# Changing a nanobody against 4a-hydroxytetrahydrobiopterin dehydratase

The target is 4a-hydroxytetrahydrobiopterin dehydratase from Harpellales, possibly a single domain of it.

Target sequence: MSSLQPAVSKLTDEERNTLLQPLLKNGWNLCPDQDACYREFDFNSFTSVMGFLTLVSFKAEKLDHHPEWTNKHTHVYMKWSTHDANGLTKRDISMMNYINSLKLDLKN

Starting nanobody, numbered sequentially along the chain: QVQLVESGGGLVQAGGSLRLSCAASGITFSISNMAWYRQDPGKQRALVARIFARGLTVYDDSVKGRFTISRDNAKNTVHLQMNSLKPEDTAVYYCNASDPRRRGLYWGQGTQVTVSS

This is the structural model for those sequences.
Amino acid sequence: MSSLQPAVSKLTDEERNTLLQPLLKNGWNLCPDQDACYREFDFNSFTSVMGFLTLVSFKAEKLDHHPEWTNKHTHVYMKWSTHDANGLTKRDISMMNYINSLKLDLKN
Amino acid sequence: QVQLVESGGGLVQAGGSLRLSCAASGITFSISNMAWYRQDPGKQRALVARIFARGLTVYDDSVKGRFTISRDNAKNTVHLQMNSLKPEDTAVYYCNASDPRRRGLYWGQGTQVTVSS
């Protein structure tokens, strides 16, 4: 039984300049040893953390694209990459843009 | 214990220059992403410039071409060369570190930059 999946391509150099660069200016970091992005969040409360993770979870399930995250109290670490492409794709971009569109109750 | 210590802020006339420095300890500097943020009263901190562990840099549009971020891995320091300063550059500037081996957001105490017209 073969399964067909949509082709998932790594970001091109042009897409990195136009789609990824704005995210790197807006909270997202590059991993030093993987083609992946991460961001750390310090929320004002654990309730804000759970609200944030719940919203991300719903969007991730709808897009069938899920992050790696760690949460300890009011701190969240979240990383995006696309396993099948061994790197960043437009799916990662979509999720990071979604997260940046949220009103986050962050300390700062 | 992570420590980020900024220096180099001060008062300068418009058109002038300042060089901010941040000395880091307690992190694995060579794999860390380093950044300068600014904070205006009543607002959240905003990115000014970031330099990634592998050397890529990103800048806020308002400072592009005027500010240059750099790092010295041998001395565990990051710098922000601020040229052609404008009064709207007045803010408290914070050094920020993201070390993939040490979860958390790490900040310095901040250094005031004041640009008079």
């Amino acid at each position: 039984m073969s399964s067909l999946q949509p082709a998932v391509s790594k970001l091109t150099d042009e897409e990195r300049n136009t789609l990824l660069q704005p995210l790197l200016k807006n909270g997202w970091n590059l991993c030093p040893d993987q083609d992946a992005c991460y961001r750390e969040f310090d929320f004002n409360s654990f309730t804000s953390v759970m609200g944030f993770l719940t919203l991300v979870s719903f969007k991730a399930e709808k897009l069938d694209h899920h992050p790696e995250w760690t949460n300890k109290h009011t701190h969240v670490y979240m990383k995006w990459s696309t396993h099948d492409a061994n790197g960043l794709t437009k799916r990662d971009i979509s999720m990071m843009n979604y997260i940046n569109s949220l009103k986050l109750d962050l300390k700062n | 214990q992570v420590q980020l210590v900024e220096s180099g802020g001060g008062l300068v006339q418009a058109g002038g220059s300042l060089r901010l420095s941040c000395a880091a300890s307690g992190i694995t500097f060579s794999i860390s992403n380093m950044a300068w943020y600014r904070q205006d009263p009543g607002k959240q901190r905003a990115l000014v410039a970031r330099i990634f562990a592998r050397g890529l840099t990103v800048y806020d549009d308002s400072v592009k071409g005027r500010f240059t971020i750099s790092r010295d891995n041998a001395k565990n320091t990051v710098h922000l060369q601020m040229n052609s300063l404008k009064p709207e550059d007045t803010a408290v500037y914070y050094c920020n570190a993201s070390d993939p081996r040490r979860r958390g957001l790490y900040w310095g105490q901040g250094t005031q930059v004041t640009v008079s017209s």

Every structure and outcome here is a computed prediction, with nothing measured in a lab.

## Step 1: Val58→Trp

Val58→Trp, in the nanobody's CDR2 loop, is predicted to diminish binding sharply. Valine rests against Leu24 on a target helix, whereas the tryptophan variant cannot be placed on the target with confidence. The large indole ring may not fit where a compact side chain does. Val58 stays.

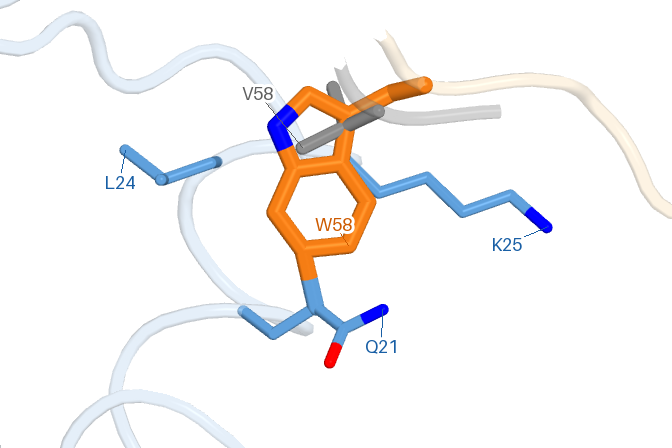
Val58→Trp near Gln21, Leu24 and Lys25, with the old side chain in gray, the new one in orange and target residues in blue. Only one of the repeated predictions is pictured each time, with dashes for its possible hydrogen bonds; only those that persist from model to model count as bonds in the text.

## Step 2: Arg103→Phe

With Arg103→Phe in CDR3, predicted affinity decreases. Arginine lies against Tyr77 on a target strand. A phenyl ring could in principle do likewise, but no reliable binding arrangement emerges. Arginine's charge or flexibility may matter, and it is retained.

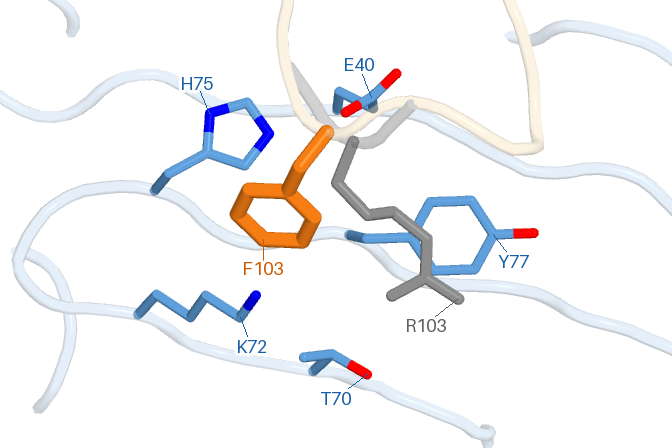
Arg103→Phe with the target's Glu40, Thr70, Lys72, His75 and Tyr77.

## Step 3: Ile31→Phe

The CDR1 change Ile31→Phe is predicted to boost binding. Isoleucine touches only Pro32 in a target loop, while phenylalanine also reaches Asp33. Aromatic faces often sit well on proline rings, which may help here.

Other binder residues gain contacts too: Asn33 settles against the target's Asn29, Ser98 hydrogen-bonds to Glu40, and Pro100 meets Tyr38. The Phe31 variant becomes the best design so far.

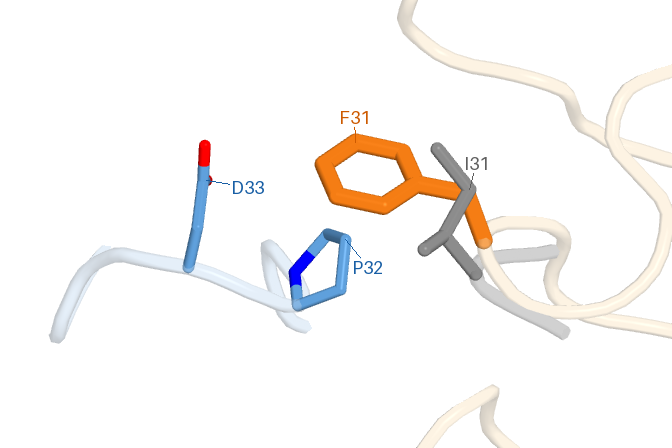
Ile31→Phe beside the target's Pro32 and Asp33.

## Step 4: Leu56→Met

Leu56→Met in CDR2 leaves predicted affinity about the same. Leucine only grazes the target's Gln21, Leu24 and Leu30. The more flexible methionine nestles against both leucines, and the backbone of the binder's Arg103 gains a hydrogen bond to the target's His75. These added contacts bring no clear benefit, so Leu56 remains.

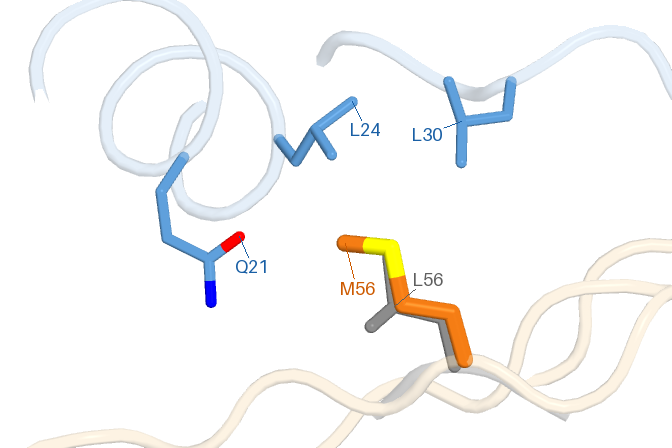
Leu56→Met near the target's Gln21, Leu24 and Leu30.

## Step 5: Phe31→Asp

The Phe31→Asp variant is predicted to bind more weakly. Where the CDR1 ring covers the target's Pro32 and Asp33, aspartate hardly reaches Pro32. The binder also loses the Ser98 hydrogen bond to Glu40 and the Pro100 contact with Tyr38. Aspartate offers little nonpolar surface, and the target's Asp33 may repel its negative charge. Phe31 is kept.

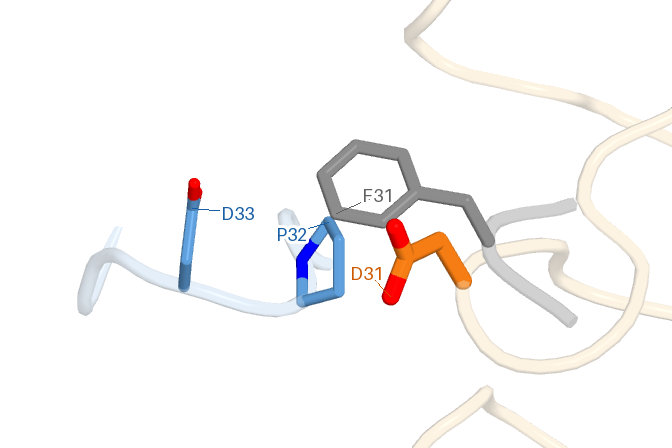
Phe31→Asp beside the target's Pro32 and Asp33.

## Step 6: Pro100→Ser

Predicted affinity decreases with Pro100→Ser in CDR3. Proline sits against the target's Pro32 and Tyr38; serine keeps Tyr38 but trades Pro32 for Tyr77. Because proline restricts backbone rotation, replacing it may loosen CDR3 as well as remove a useful nonpolar contact. The change is dropped.

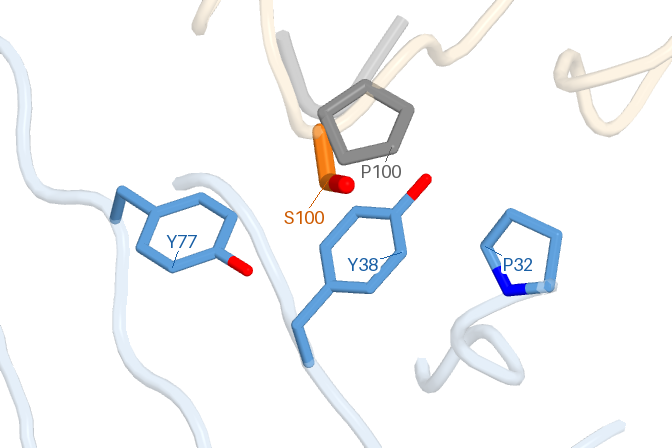
Pro100→Ser among the target's Pro32, Tyr38 and Tyr77.

## Step 7: Arg103→Tyr

Arg103→Tyr brings a large decrease in predicted affinity. In the best design so far, this CDR3 arginine hydrogen-bonds to the target's Thr70 and leans on Tyr77. Tyrosine preserves only the Tyr77 contact. Its hydroxyl, fixed on a rigid ring, apparently cannot stand in for arginine's flexible polar tip. Arg103 stays.

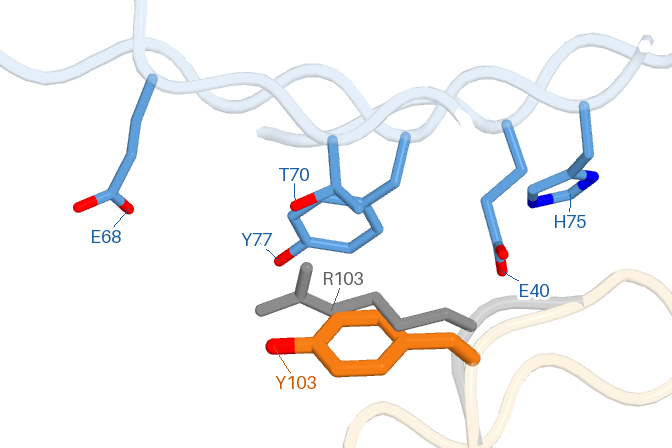
Arg103→Tyr with the target's Glu40, Glu68, Thr70, His75 and Tyr77.

## Step 8: Leu105→Phe

Leu105→Phe, further along CDR3, is predicted to diminish binding. Leucine lies against Glu40 on a target strand, whereas phenylalanine merely brushes Glu40 and Asn29. The binder's Ser98 loses its hydrogen bond to Glu40, and its Asn33 no longer presses against Asn29. The ring seems to fit less well and disturb its neighbors, so leucine is retained.

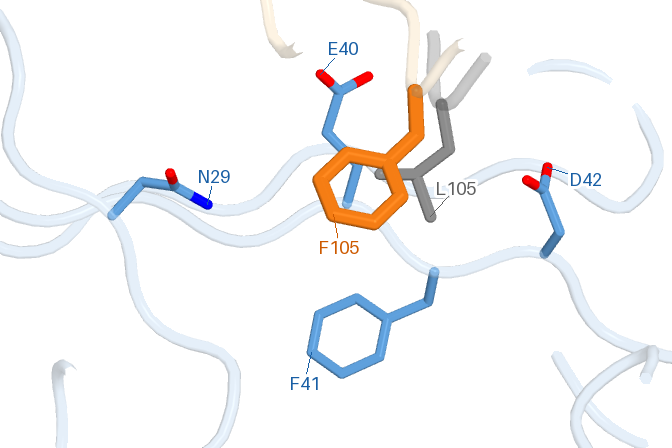
Leu105→Phe near the target's Asn29, Glu40, Phe41 and Asp42.

## Step 9: Gly104→Gln

With Gly104→Gln in CDR3, the nanobody is predicted to bind more tightly. Both residues hydrogen-bond to the target's Glu40 through their backbone, so the new side chain adds no direct contact.

The differences lie elsewhere. The binder's Arg103 gains a salt bridge to Glu68 and a backbone hydrogen bond to His75, and its Ala53 meets Pro32, although its Asn33 stops pressing against Asn29. Glutamine allows fewer backbone shapes than glycine and may steady the loop in a way that positions Arg103. The design with Phe31 and Gln104 is now the best so far.

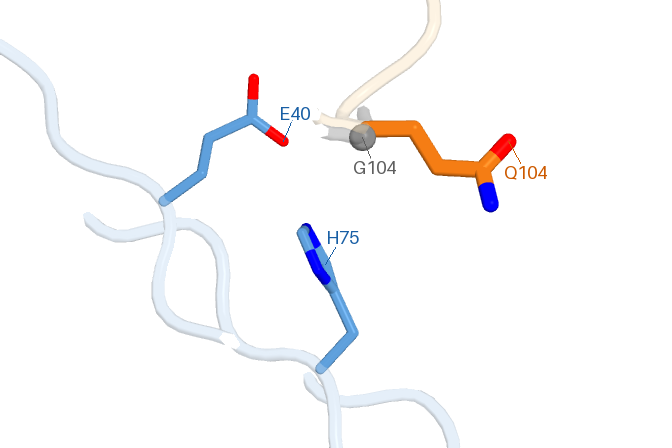
Gly104→Gln with the target's Glu40 and His75.

## Step 10: Phe52→Trp

Phe52→Trp in CDR2 makes predicted affinity decrease steeply. Both rings contact the target's Leu24, Asn29 and Leu30, so those contacts do not explain the drop. However, the binder's Asn33 loses its hydrogen bond to Asn29, and Ala53 leaves Pro32. The larger ring may push its surroundings out of place. Phe52 remains.

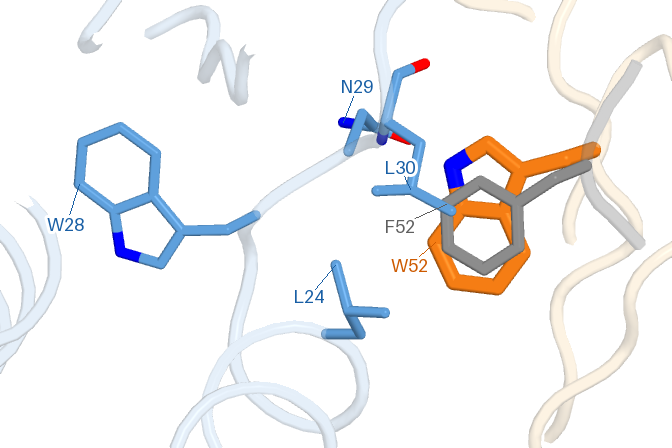
Phe52→Trp among the target's Leu24, Trp28, Asn29 and Leu30.

## Step 11: Arg103→Asn

The Arg103→Asn variant is predicted to bind far more weakly. This CDR3 arginine now links the target's Glu68, Thr70, His75 and Tyr77, and with asparagine no dependable complex is obtained. Asparagine is polar but short and uncharged, so polarity alone appears insufficient. The change is discarded.

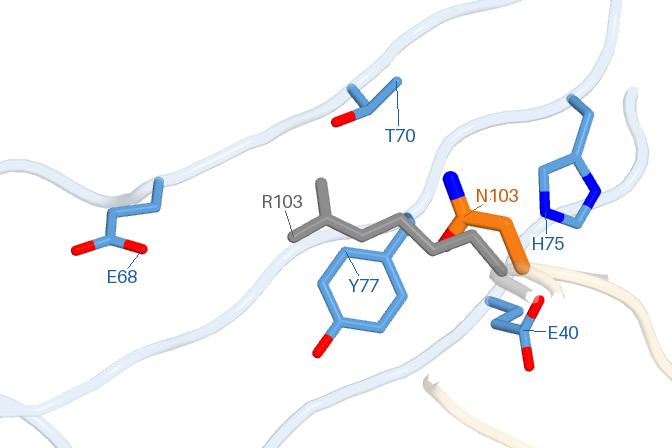
Arg103→Asn with the target's Glu40, Glu68, Thr70, His75 and Tyr77.

## Step 12: Phe31→Ile

Phe31→Ile, which restores the starting CDR1 residue, is predicted to diminish binding greatly. Isoleucine keeps the target's Pro32 but gives up Asp33, and the binder's Ala53 also comes away from Pro32. Phenylalanine thus still seems to matter with Gln104 present, and it stays.

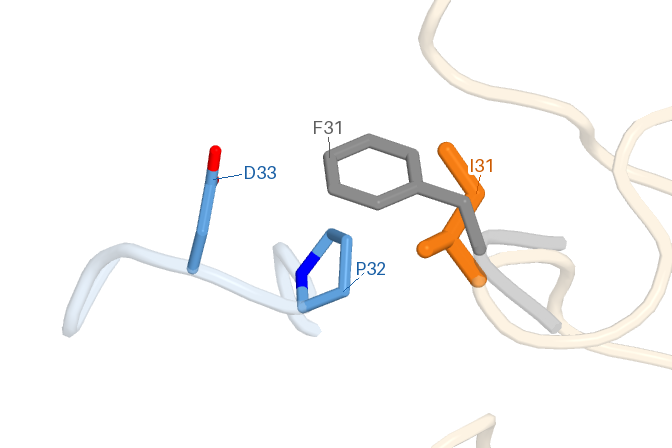
Phe31→Ile beside the target's Pro32 and Asp33.

## Step 13: Arg103→Tyr

When Arg103→Tyr is made next to Gln104 in CDR3, predicted affinity decreases sharply. Tyrosine retains the contact with the target's Tyr77 and the backbone hydrogen bond to His75. It loses the Glu68 salt bridge and the Thr70 hydrogen bond, which both use arginine's tip. That points to the charged end as the part that is hard to replace. Arg103 is kept.

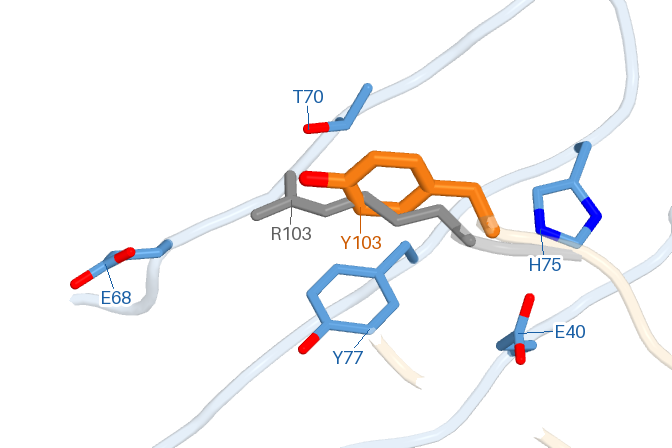
Arg103→Tyr with the target residues Glu40, Glu68, Thr70, His75 and Tyr77.

## Step 14: Leu56→Trp

Leu56→Trp in CDR2 is predicted to weaken binding. Leucine skims the target's Gln21, Leu24 and Leu30, while tryptophan rests on Leu30 alone, and the binder's Arg54 loses contact with Pro32. Since methionine is tolerated here, the bulk of a rigid ring may be what shifts CDR2. Leu56 stays.

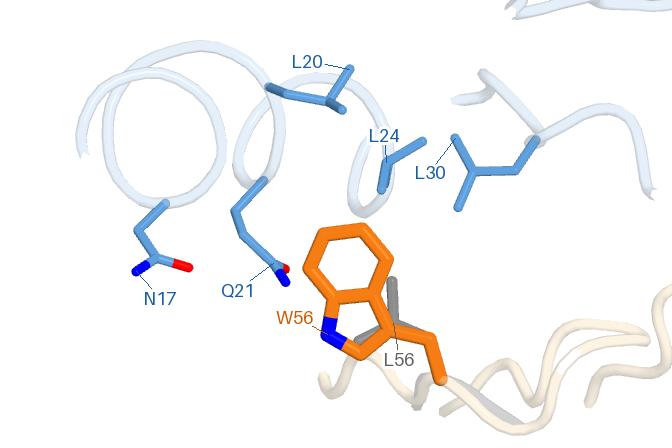
Leu56→Trp near the target's Asn17, Leu20, Gln21, Leu24 and Leu30.

## Step 15: Phe52→His

Predicted affinity is essentially unchanged by Phe52→His in CDR2. Histidine gives up phenylalanine's contacts with the target's Leu24 and Asn29, but stays against Leu30 and hydrogen-bonds to its backbone. The binder's Arg50 gains a hydrogen bond to the Leu24 backbone, while its Asn33 loses the one to Asn29. New polar contacts plausibly offset the losses. With no clear gain, Phe52 is retained.

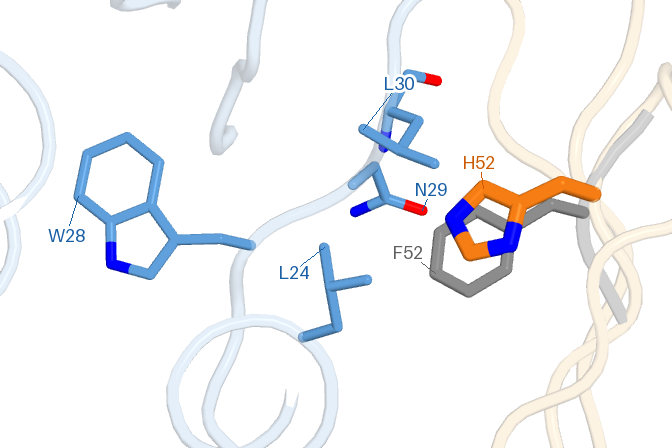
Phe52→His among the target's Leu24, Trp28, Asn29 and Leu30.

## Step 16: Arg50→Ala

Arg50→Ala, at the start of CDR2, causes a large decrease in predicted affinity. Arginine both lies against the target's Asn29 and hydrogen-bonds to it. Alanine's methyl group can supply neither the reach nor the hydrogen bond, and the variant's position on the target becomes uncertain. Arg50 looks like an anchor and remains in place.

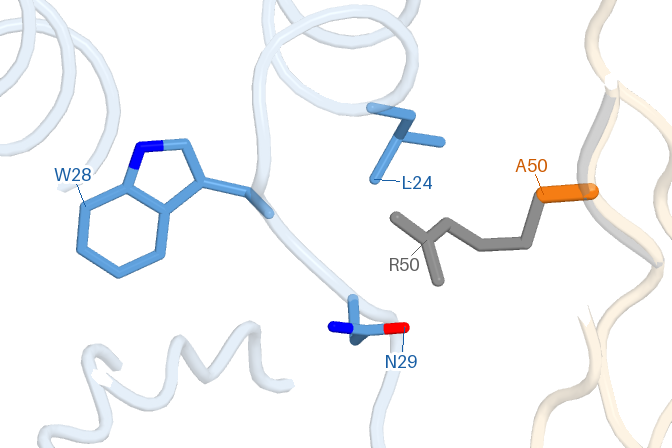
Arg50→Ala, laid onto the earlier design's pose, with the target's Leu24, Trp28 and Asn29.

## Step 17: Phe31→Leu

With Phe31→Leu in CDR1, the nanobody is predicted to bind much more weakly. Leucine touches the target's Pro32 but misses Asp33. The binder's Asn33 regains close contact with Asn29, yet Ala53 and Arg54 both leave Pro32. As with isoleucine, being hydrophobic seems insufficient without the broad, flat ring. Phe31 stays.

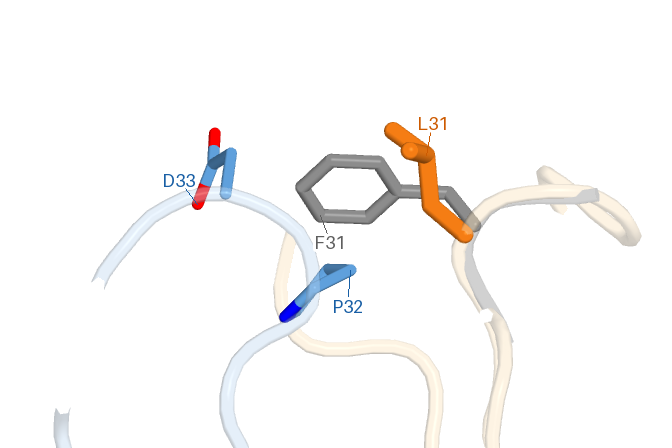
Phe31→Leu beside the target's Pro32 and Asp33.

## Step 18: Ser98→Lys

Ser98→Lys in CDR3 is predicted to diminish binding severely. Serine tucks against the target's Tyr38 and hydrogen-bonds to it and to Glu40. Lysine might seem a natural partner for glutamate, but the variant yields no trustworthy docked structure. Its long side chain probably lacks room where a small hydroxyl fits. Ser98 is kept.

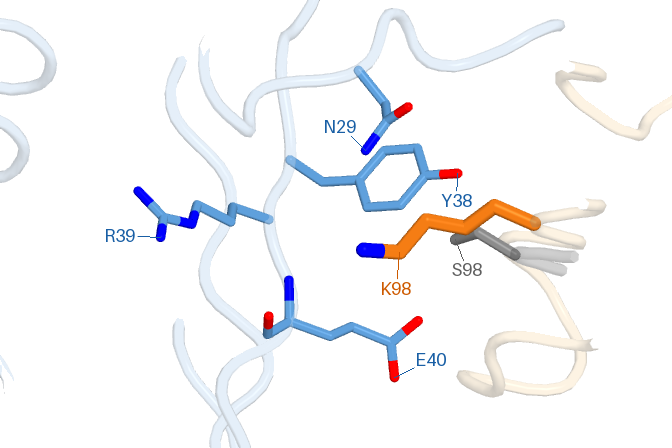
Ser98→Lys near the target's Asn29, Tyr38, Arg39 and Glu40.

## Step 19: Phe52→Tyr

Predicted affinity decreases greatly with Phe52→Tyr in CDR2. Tyrosine keeps the target's Asn29 and Leu30 and adds a hydrogen bond to the Trp28 backbone, but loses Leu24. The binder's Asn33 also loses its hydrogen bond to Asn29.

The tolerated histidine shares both losses, so they cannot explain this result alone. Size fits better as an explanation, since tyrosine and tryptophan are both larger than phenylalanine and histidine is smaller. Phe52 remains.

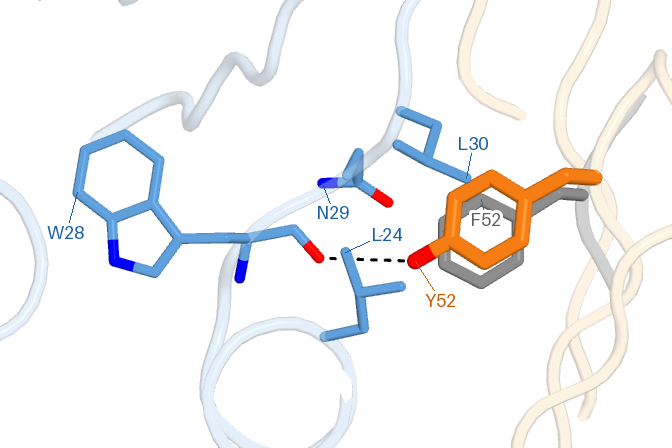
Phe52→Tyr among the target's Leu24, Trp28, Asn29 and Leu30.

## The resulting design

The best design overall carries Ile31→Phe + Gly104→Gln. It is predicted to bind much more tightly than the starting nanobody, though its modelled interface is only moderately confident.

Final sequence: QVQLVESGGGLVQAGGSLRLSCAASGITFSFSNMAWYRQDPGKQRALVARIFARGLTVYDDSVKGRFTISRDNAKNTVHLQMNSLKPEDTAVYYCNASDPRRRQLYWGQGTQVTVSS

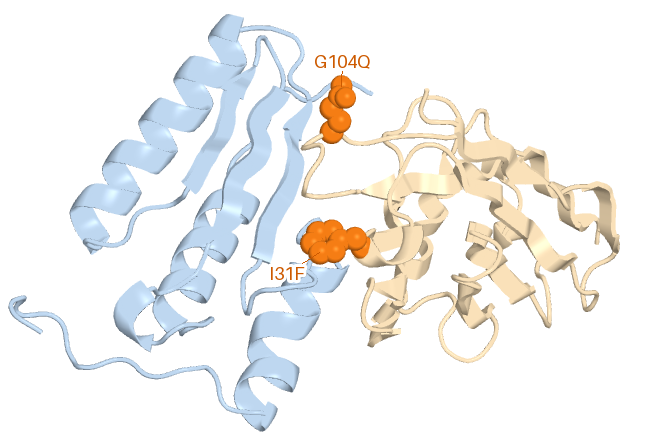
The whole final complex, with the target in pale blue, the binder in pale orange and the side chains that differ from the start as orange spheres.

## What this target wants from a binder

Along the target loop from Asn29 to Asp33, the predictions favor an aromatic ring at binder position 31, where phenylalanine outperforms isoleucine, leucine and aspartate. They also favor Arg50 against Asn29 and a modest ring at 52, either phenylalanine or histidine. The binder's Asn33 adds hydrogen bonds here, though it is never varied.

By the target helix, they favor compact valine at 58 and leucine or methionine at 56. The framework residues Leu47 and Asp61, also untested, meet the target's Lys25 through packing and a salt bridge, respectively.

On the target strands, they favor small, polar Ser98 at Tyr38 and Glu40, rigid Pro100 at Tyr38 and the nearby Pro32, and Leu105 against Glu40. Position 103 calls for arginine's length and positive charge to reach Glu68 and Thr70. Glutamine is preferred to glycine at 104, probably for its effect on loop shape.

The predictions argue against extra bulk at 52, 56, 58 and 105, lysine at 98, alanine at 50, serine at 100, and aromatic or short neutral replacements for Arg103. An added contact is no guarantee of tighter predicted binding, and the favored changes are ones that also bring other binder residues into contact with the target.